# Fitting a helical minibinder to a Bifidobacterium GntR regulator

We begin with a 93-residue minibinder lying across its target, a GntR family transcriptional regulator from Bifidobacterium.

The target sequence, possibly one domain of the protein: MAIEIPDGRPVFVKVADRLAEAIAEGLVADGERIPSTTEISTAYQINPATVLKGMNLLVDRGLLEKRRGLGMFVTAGAGRSVRERRRSELLNGRFQDLVEEAKSLDVSREDLDAIIERVYQ

The starting design: SSEEELEELEERLIRLRFRRRSYLILMRMLKAEYKKKVRRVRRDENLSEDDKREEIRRLRKAYRRDMKRLRKALAESEEAIEEAEEAIEEVQQ

Predicted starting complex, target first:
Amino acid sequence: MAIEIPDGRPVFVKVADRLAEAIAEGLVADGERIPSTTEISTAYQINPATVLKGMNLLVDRGLLEKRRGLGMFVTAGAGRSVRERRRSELLNGRFQDLVEEAKSLDVSREDLDAIIERVYQ
Amino acid sequence: SSEEELEELEERLIRLRFRRRSYLILMRMLKAEYKKKVRRVRRDENLSEDDKREEIRRLRKAYRRDMKRLRKALAESEEAIEEAEEAIEEVQQ
């Protein structure tokens, strides 16, 4: 399996982001066991050490916890925590940057409003 | 001893069931990723219709290859579970 188009980030960061997204979307529920490094590595053709490094980022963020002999499990509240962080990063960063760029290109507020209406329909 | 053998088989069965569940999760993740990538291509106004068709074809081929690998892994885990369950039954007789 190929990782999505290169964006300059290390592969282990992309692995961590994809797993966090799965947690946020409810594909792996709070309290559920996340697939092991070996299972992910075999399924997606990614070096096991790289997968482990990505999973350790999620442990460091408090989204996964290791249970001896059983693997890694999604912590209580992880899904909400990831969704909240992603919402904050969108609203307080990327969206503001995008709107500033639109303004520099003389995109009107009415044009932006029309786009919003179209997407919400 | 029979007691030790049964305990080892039951621990193996637990690990096998986690593995089966993992492949189901990975299949759901792969499908969600594929759907997002296709949606992104379809919305890209900078691509011609021919370019969109070509990219979607490429995405579908990769998706089918990866899903086939996961289905095989799932089937293998299910066979191993059946074998462990049968072994447990034999020890308990």
């Amino acid at each position: 399996m190929a990782i999505e188009i290169p964006d300059g980030r290390p592969v282990f960061v992309k692995v961590a982001d994809r797993l966090a997204e799965a947690i946020a979307e409810g594909l792996v529920a709070d309290g559920e066991r996340i697939p092991s490094t070996t299972e992910i590595s075999t399924a997606y053709q990614i070096n096991p050490a790289t997968v482990l490094k990505g999973m350790n980022l999620l442990v460091d963020r408090g989204l996964l916890e290791k249970r001896r002999g059983l693997g890694m499990f999604v912590t209580a509240g992880a899904g909400r925590s990831v969704r909240e962080r992603r919402r904050s990063e969108l609203l307080n960063g990327r969206f503001q940057d995008l709107v500033e760029e639109a303004k520099s290109l003389d995109v009107s507020r009415e044009d932006l409003d029309a786009i919003i209406e179209r997407v919400y329909q | 001893s029979s007691e030790e053998e049964l305990e080892e088989l039951e621990e193996r069965l637990i690990r096998l069931r986690f593995r089966r569940r993992s492949y189901l999760i990975l299949m759901r993740m792969l499908k969600a990723e594929y759907k997002k990538k296709v949606r992104r291509v379809r919305r890209d106004e900078n691509l011609s219709e021919d370019d969109k068709r070509e990219e979607i074809r490429r995405l579908r081929k990769a998706y089918r290859r990866d899903m086939k690998r996961l289905r095989k892994a799932l089937a293998e885990s299910e066979e191993a579970i059946e074998e462990a369950e049968e072994a447990i039954e034999e020890v308990q007789q």

Every structure and every effect on binding that follows is computed, and none is measured.

The binder's first helix makes most of the contacts. At one end of the site, its F18 rests on target R33. In the middle, its S22, I25 and L26 gather around target P35, in a loop leading to the helix that carries E39 and Y44. Farther along, binder E33 and K36 form salt bridges on another target helix, the first with R18 and the second with E21 and E25. The binder's second helix brings R69 and L70 up to target A43.

Each trial makes one or more swaps in the best design so far, which we'll call the reference. Swaps are always in the binder.

## Trial 1: Y23→T, L30→V, K36→R

Binder Y23 lies against target E39, L30 grazes target M1 and Y44, and K36 pairs with target E21 and E25. Together, these swaps are expected to hurt. R36 keeps both salt bridges and V30 meets target Y44, but T23 finds no lasting partner, and binder L70 leaves target A43. The lost packing may be the cost, though we can't pin it on one swap.

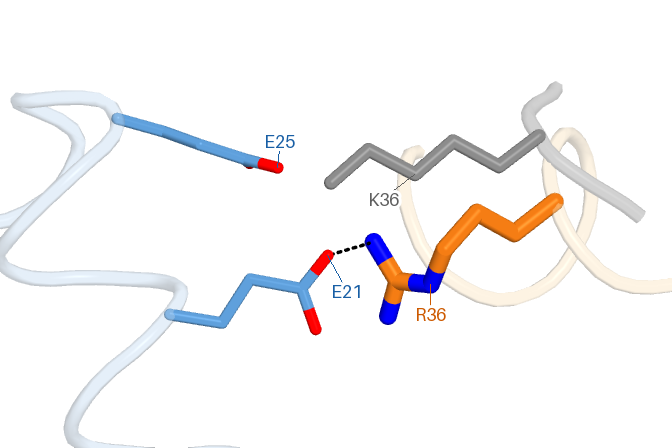
K36→R beside target E21 and E25, with the old side chain gray, the new one orange and the target's residues blue. Dashes in these pictures mark polar contacts in a single prediction; the text follows the consensus of the predictions, so the two can differ.

## Trial 2: F18→W, Y23→Q, K37→Y

Binder F18 rests on target R33, Y23 on target E39, and K37 on target E4. Predicted binding comes out about the same. The larger W18 adds target L70 and F73, and Y37 settles against target I3 and I5. Meanwhile Q23 loses touch, and binder K36 lets go of target E25. Gains and losses may simply cancel.

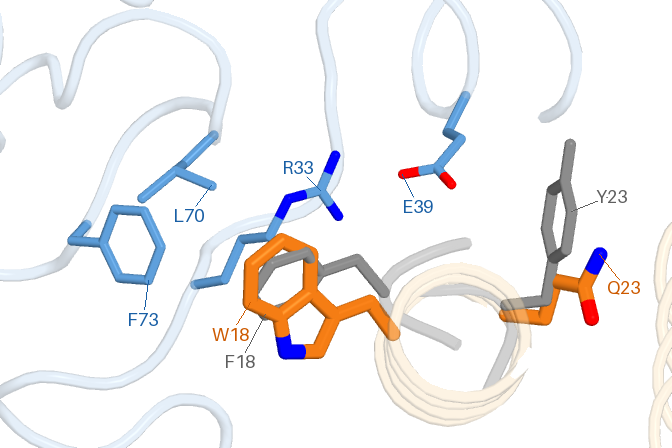
F18→W and Y23→Q, with target R33, E39, L70 and F73.

## Trial 3: S22→V, Y23→A, I25→M

Now to the middle of the site. Binder S22 hydrogen-bonds to target R33 and E39, Y23 leans on that same E39, and I25 fits against target V28 and P35. This set is expected to hurt badly, and the binder can no longer be placed reliably. Valine has no hydroxyl to make serine's hydrogen bonds, which makes it a suspect, but its companions could share the blame.

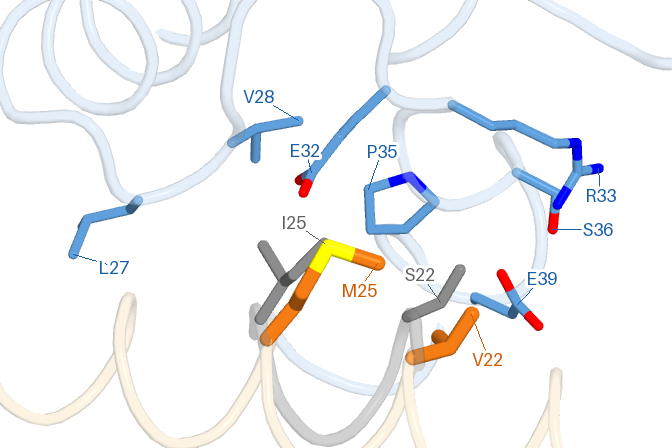
I25→M and S22→V, near target V28, R33, P35 and E39.

## Trial 4: L70→I

On the second helix, binder L70 touches target A43. Moving to its isomer is expected to help, and this design becomes the reference. I70 touches the same alanine, so the contacts don't explain the gain. Perhaps branching closer to the backbone makes a snugger fit.

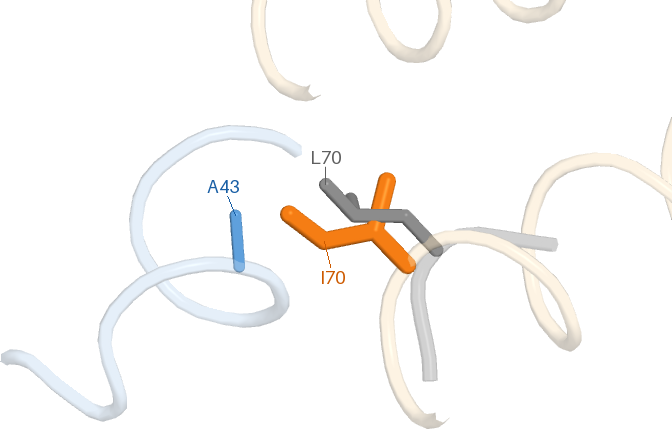
L70→I next to target A43.

## Trial 5: R69→M

Next door, binder R69 hydrogen-bonds to the backbone of target T42 and A43 and lies along target Q45. Methionine here is expected to hurt. M69 holds on to nothing in the target. Backbone carbonyls near the end of a helix are good hydrogen-bond acceptors, so the likely problem is that methionine has arginine's flexibility without its donors.

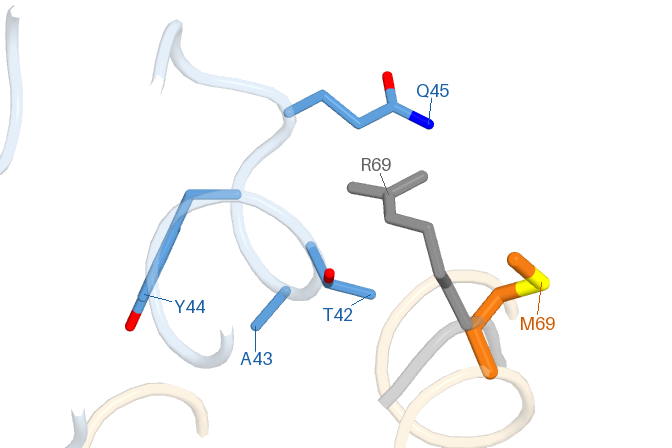
R69→M beside target T42, A43, Y44 and Q45.

## Trial 6: S22→W, L26→W, E55→Y

Binder S22 bonds to target R33 and E39, while L26 nestles among target P35, E39, I40, A43 and Y44. Binder E55 has no regular partner on the target. The combination is expected to hurt severely, and no dependable arrangement of the complex emerges. Two tryptophans probably demand more room than this close-fitting stretch offers.

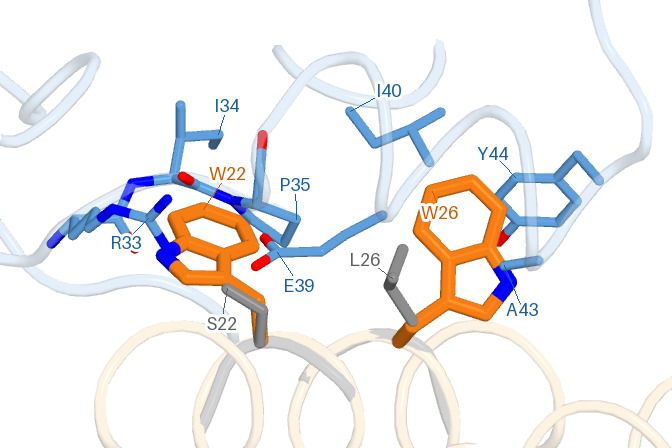
L26→W and S22→W, with the variant laid onto the earlier design's pose, near target R33, P35, E39, I40, A43 and Y44.

## Trial 7: L30→R

Binder L30 sits against target Y44. What happens if it takes on a charge? Very little change in binding is expected, and we keep leucine. R30 still lies against the tyrosine, presumably because arginine's long hydrocarbon stem can stand in for leucine.

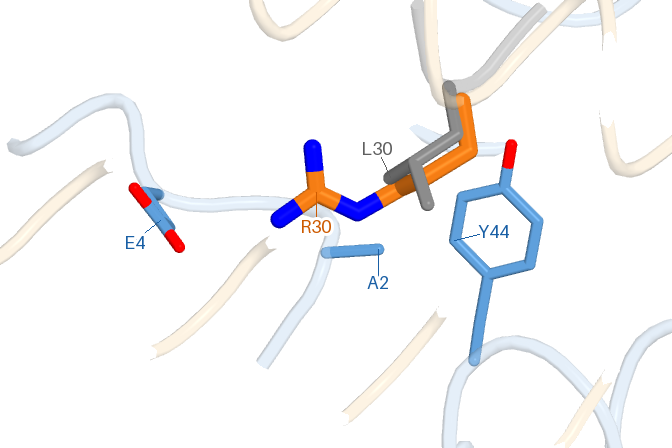
L30→R with target A2, E4 and Y44.

## Trial 8: F18→N

In the reference, binder F18 contacts target R33 and F73. Asparagine is expected neither to help nor to hurt. N18 keeps the arginine contact and gives up the phenylalanine. Taken with the tryptophan of trial 2, this suggests that position 18 depends little on side-chain size.

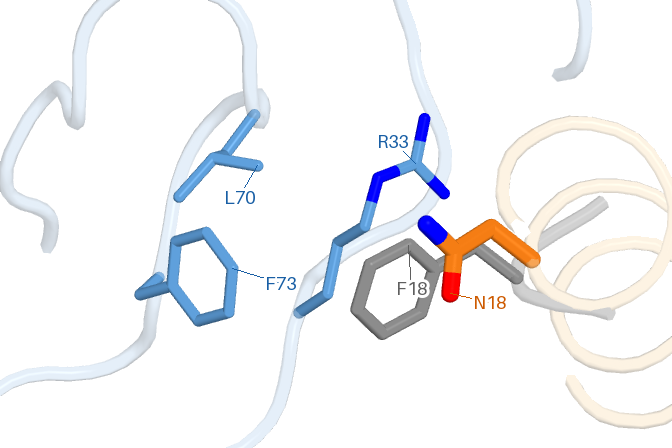
F18→N near target R33, L70 and F73.

## Trial 9: R19→T, L26→F, E33→L

Binder R19 lies along target E39, L26 occupies its niche between target P35 and Y44, and E33 forms a salt bridge with target R18. These swaps are expected to hurt a great deal. T19 hydrogen-bonds to target E39, and L33 still touches target R18 but cannot pair with its charge. F26 keeps leucine's neighbors, yet binder Y23 and I70 lose their grip on target E39 and A43. The ring may be wedging the surfaces apart, and the missing salt bridge could add to the damage.

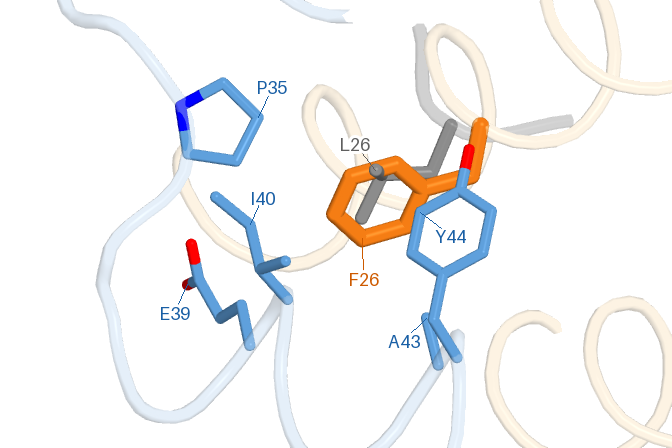
L26→F among target P35, E39, I40, A43 and Y44.

## Trial 10: E11→L, F18→H, E33→D

Binder E11 makes no lasting contact, F18 meets target R33 and F73, and E33 pairs with target R18. This trio is expected to help, and all three swaps carry forward into a new reference.

L11 stays clear of the target, and H18 touches only target R33. D33 keeps the salt bridge and adds a hydrogen bond to target Y44. Binder M29 also engages target R18, and binder Y23 reaches target T42. The shorter acid may draw the surfaces together, but it is not tested alone, so the credit belongs to the set.

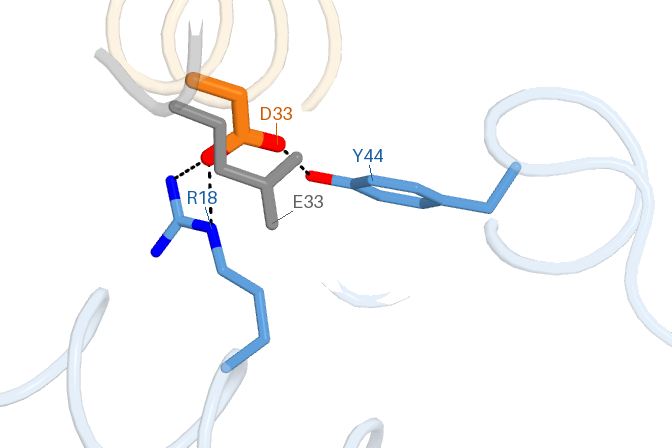
E33→D with target R18 and Y44.

## Trial 11: R19→T

Here is one swap from trial 9 on its own, replacing the binder arginine that lies along target E39. It is expected to make little difference, so arginine stays. T19 again hydrogen-bonds to the glutamate, apparently a fair trade. Although the reference has changed since, this points toward positions 26 and 33 for that earlier loss.

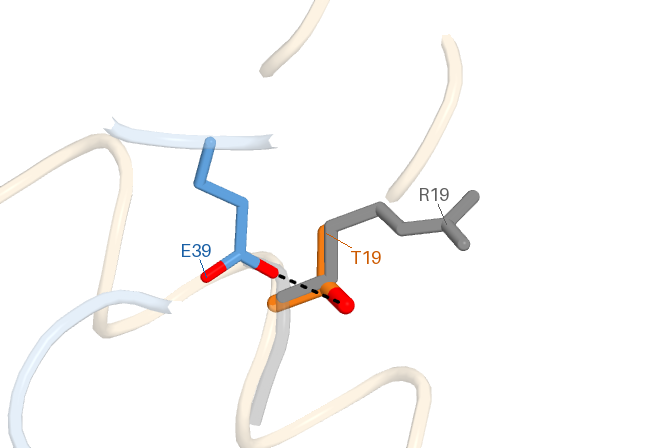
R19→T beside target E39.

## Trial 12: R28→K

Binder R28 rests against target L27. With lysine, the prediction hardly moves. K28 makes the same contact, though binder R19 slips off target E39. A leucine has no use for charge, so either side chain's hydrocarbon stem probably serves.

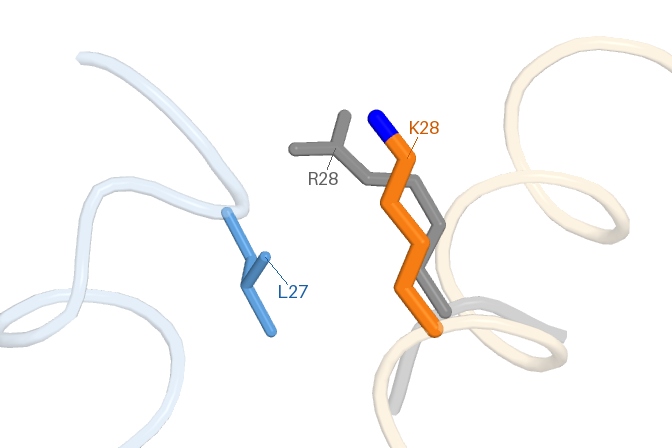
R28→K against target L27.

## Trial 13: H18→Q, M29→Y, R69→T

Binder H18 touches target R33, M29 fits among target R18, A22 and Y44, and R69 bonds to the backbone of target T42 and A43. Changing all three is expected to hurt heavily.

Y29 reaches target M1 and L27 and hydrogen-bonds to target E21, but Q18 and T69 only brush the surface. Binder D33 loses its bond to target Y44, and binder K37 ends up near the like charge of target R18. Trial 5 suggests that losing R69 explains part of this, and the bulky tyrosine may disturb the fit as well.

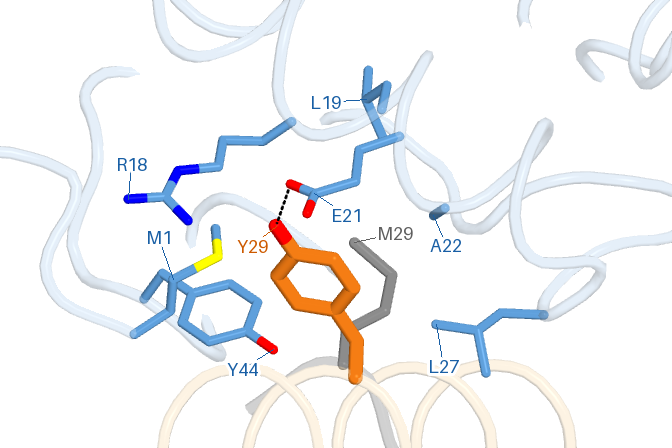
M29→Y with target M1, R18, E21, A22, L27 and Y44.

## Trial 14: Y23→D, I25→L, L26→Y

Binder Y23 covers target E39 and T42, I25 meets target V28 and P35, and L26 sits among target P35, E39, I40 and A43. The swaps are expected to hurt greatly, and the model settles on no trustworthy placement. Aspartate would put a negative charge near target E39, and another ring at position 26 could crowd the interface.

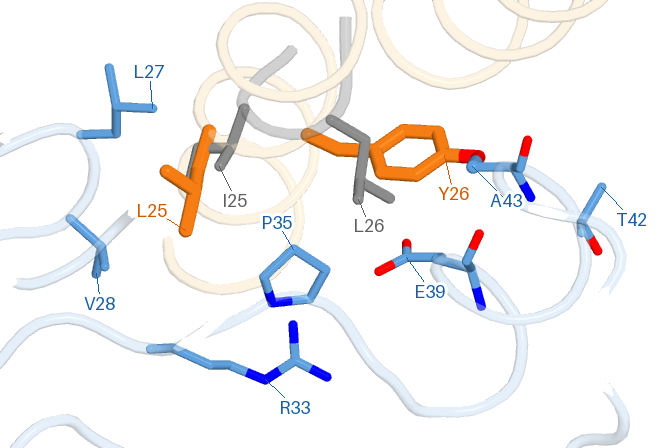
L26→Y and I25→L, near target V28, P35, E39 and A43.

## Trial 15: R19→L, Y23→I, I25→V

Binder R19 and Y23 both lean on target E39, the tyrosine also reaches target T42, and I25 lies on target V28 and P35. This combination is expected to hurt sharply. L19 and V25 keep their partners, but I23 falls out of contact. Binder S22 no longer lies snugly on target E39, and binder I70 leaves target T42. Several small losses of packing may be adding up.

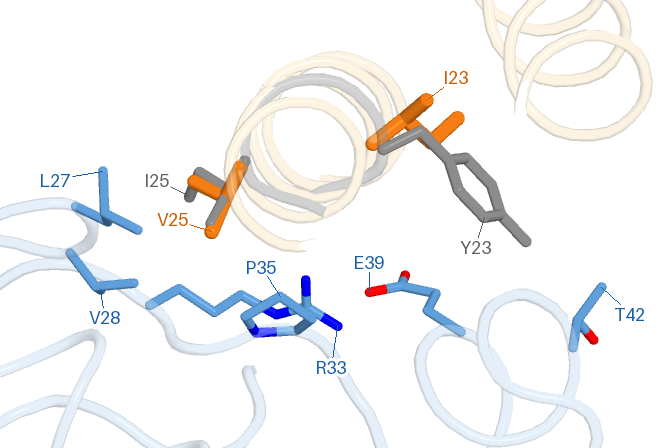
I25→V and Y23→I, with target V28, P35, E39 and T42.

## Trial 16: A32→T

Binder A32 just skims target R18. Threonine is expected to leave binding much as it is. T32 brushes target R18 and E25, while binder Y23 loses target T42. Position 32 seems too peripheral for so small an addition to matter.

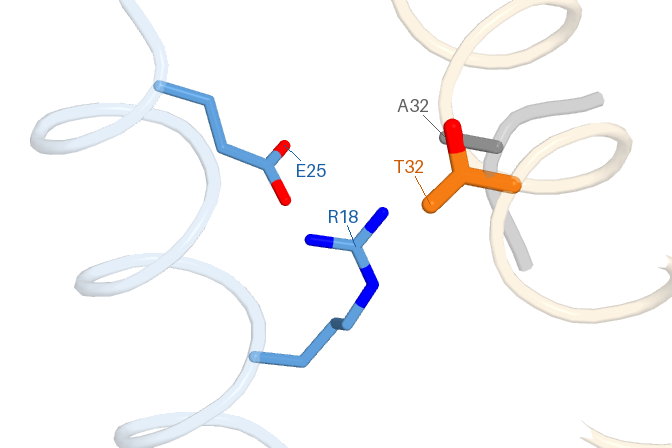
A32→T near target R18 and E25.

## Trial 17: Y23→L, I25→F, L30→T

Binder Y23 lies over target E39 and T42, I25 over target V28 and P35, and L30 against target Y44. Taken together, the swaps are expected to hurt. F25 spreads onto target A22 and L27, and T30 hydrogen-bonds to target Y44. However, L23 loses contact, binder S22 loses its hydrogen bond to target E39, and binder L26 leaves target I40. The new contacts seem not to repay those lost in the middle of the site.

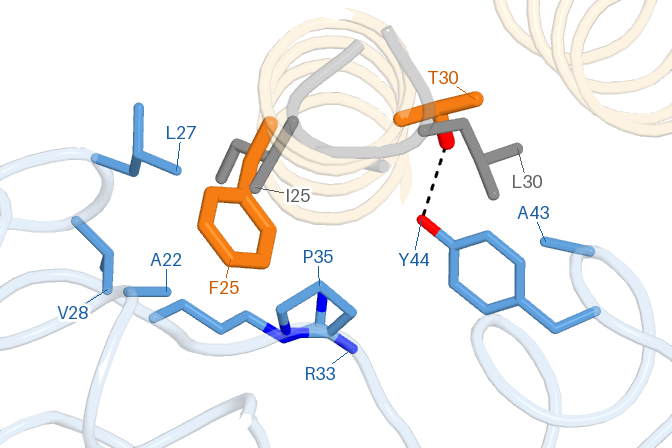
I25→F and L30→T, with target A22, L27, V28, P35 and Y44.

## Trial 18: A32→Q, D33→Y, K37→Y

Binder A32 grazes target R18, D33 bonds to target R18 and Y44, and K37 forms a salt bridge with target E4. Overall, no real change in binding is expected, and the reference stands. The binder does shift on the target. Q32 meets target L27, Y33 lies against target R18, and Y37 covers target I3, E4 and I5. New packing may be compensating for the lost salt bridges.

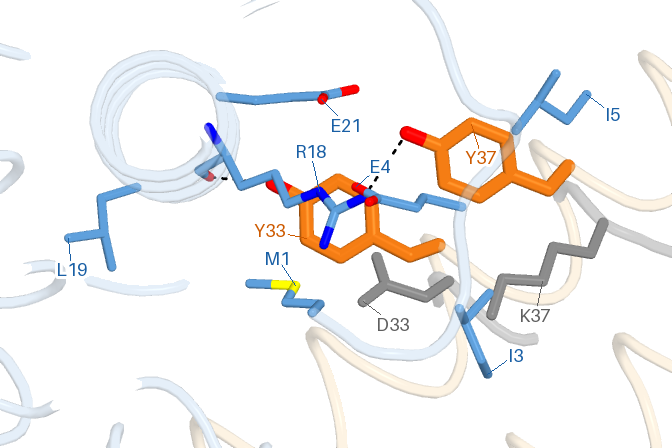
D33→Y and K37→Y, with target I3, E4, I5 and R18.

## What the target wants

The best design comes from trial 10. It carries E11→L, F18→H, E33→D and L70→I, has a confidently modeled interface, and is predicted to bind better than the start.

Its sequence: SSEEELEELELRLIRLRHRRRSYLILMRMLKADYKKKVRRVRRDENLSEDDKREEIRRLRKAYRRDMKRIRKALAESEEAIEEAEEAIEEVQQ

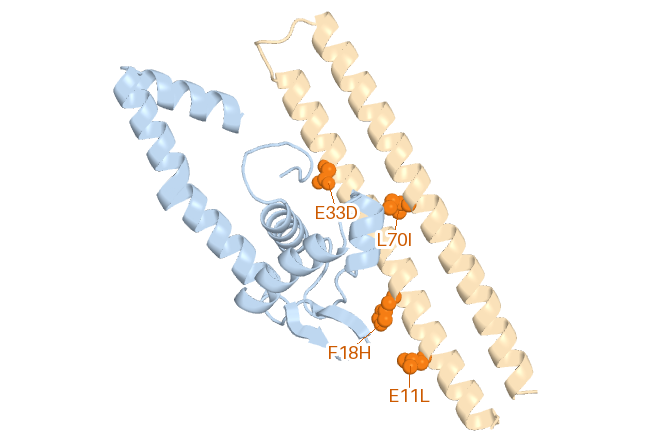
The whole final complex, with the target pale blue, the binder pale orange and the side chains that differ from the start as orange spheres.

The predictions favor a close, modestly sized center: binder S22 hydrogen-bonding to target R33 and E39, with aliphatic I25 and L26 around target P35. Every variant that alters one of these fares worse, though always with other swaps present. Binder Y23 reaches target E39 where its replacements do not, although one design absorbs that loss.

On the second helix, single swaps give the clearest evidence. They favor arginine at binder position 69, donating hydrogen bonds to the backbone of target T42 and A43, and isoleucine over leucine at 70.

Along the other target helix, the favored design matches charges, with binder D33 facing target R18 and binder K36 facing target E21 and E25, while binder M29 supplies flexible packing. The acid at 33 appears replaceable when other contacts compensate. Binder positions 18, 19, 28, 30 and 32 each tolerate a different side chain.

The predictions argue against aromatic rings at binder position 26, losing the small hydroxyl side chain at 22, and giving up the arginine at 69. They also suggest that extra contacts at the edges are a poor trade for a disturbed center.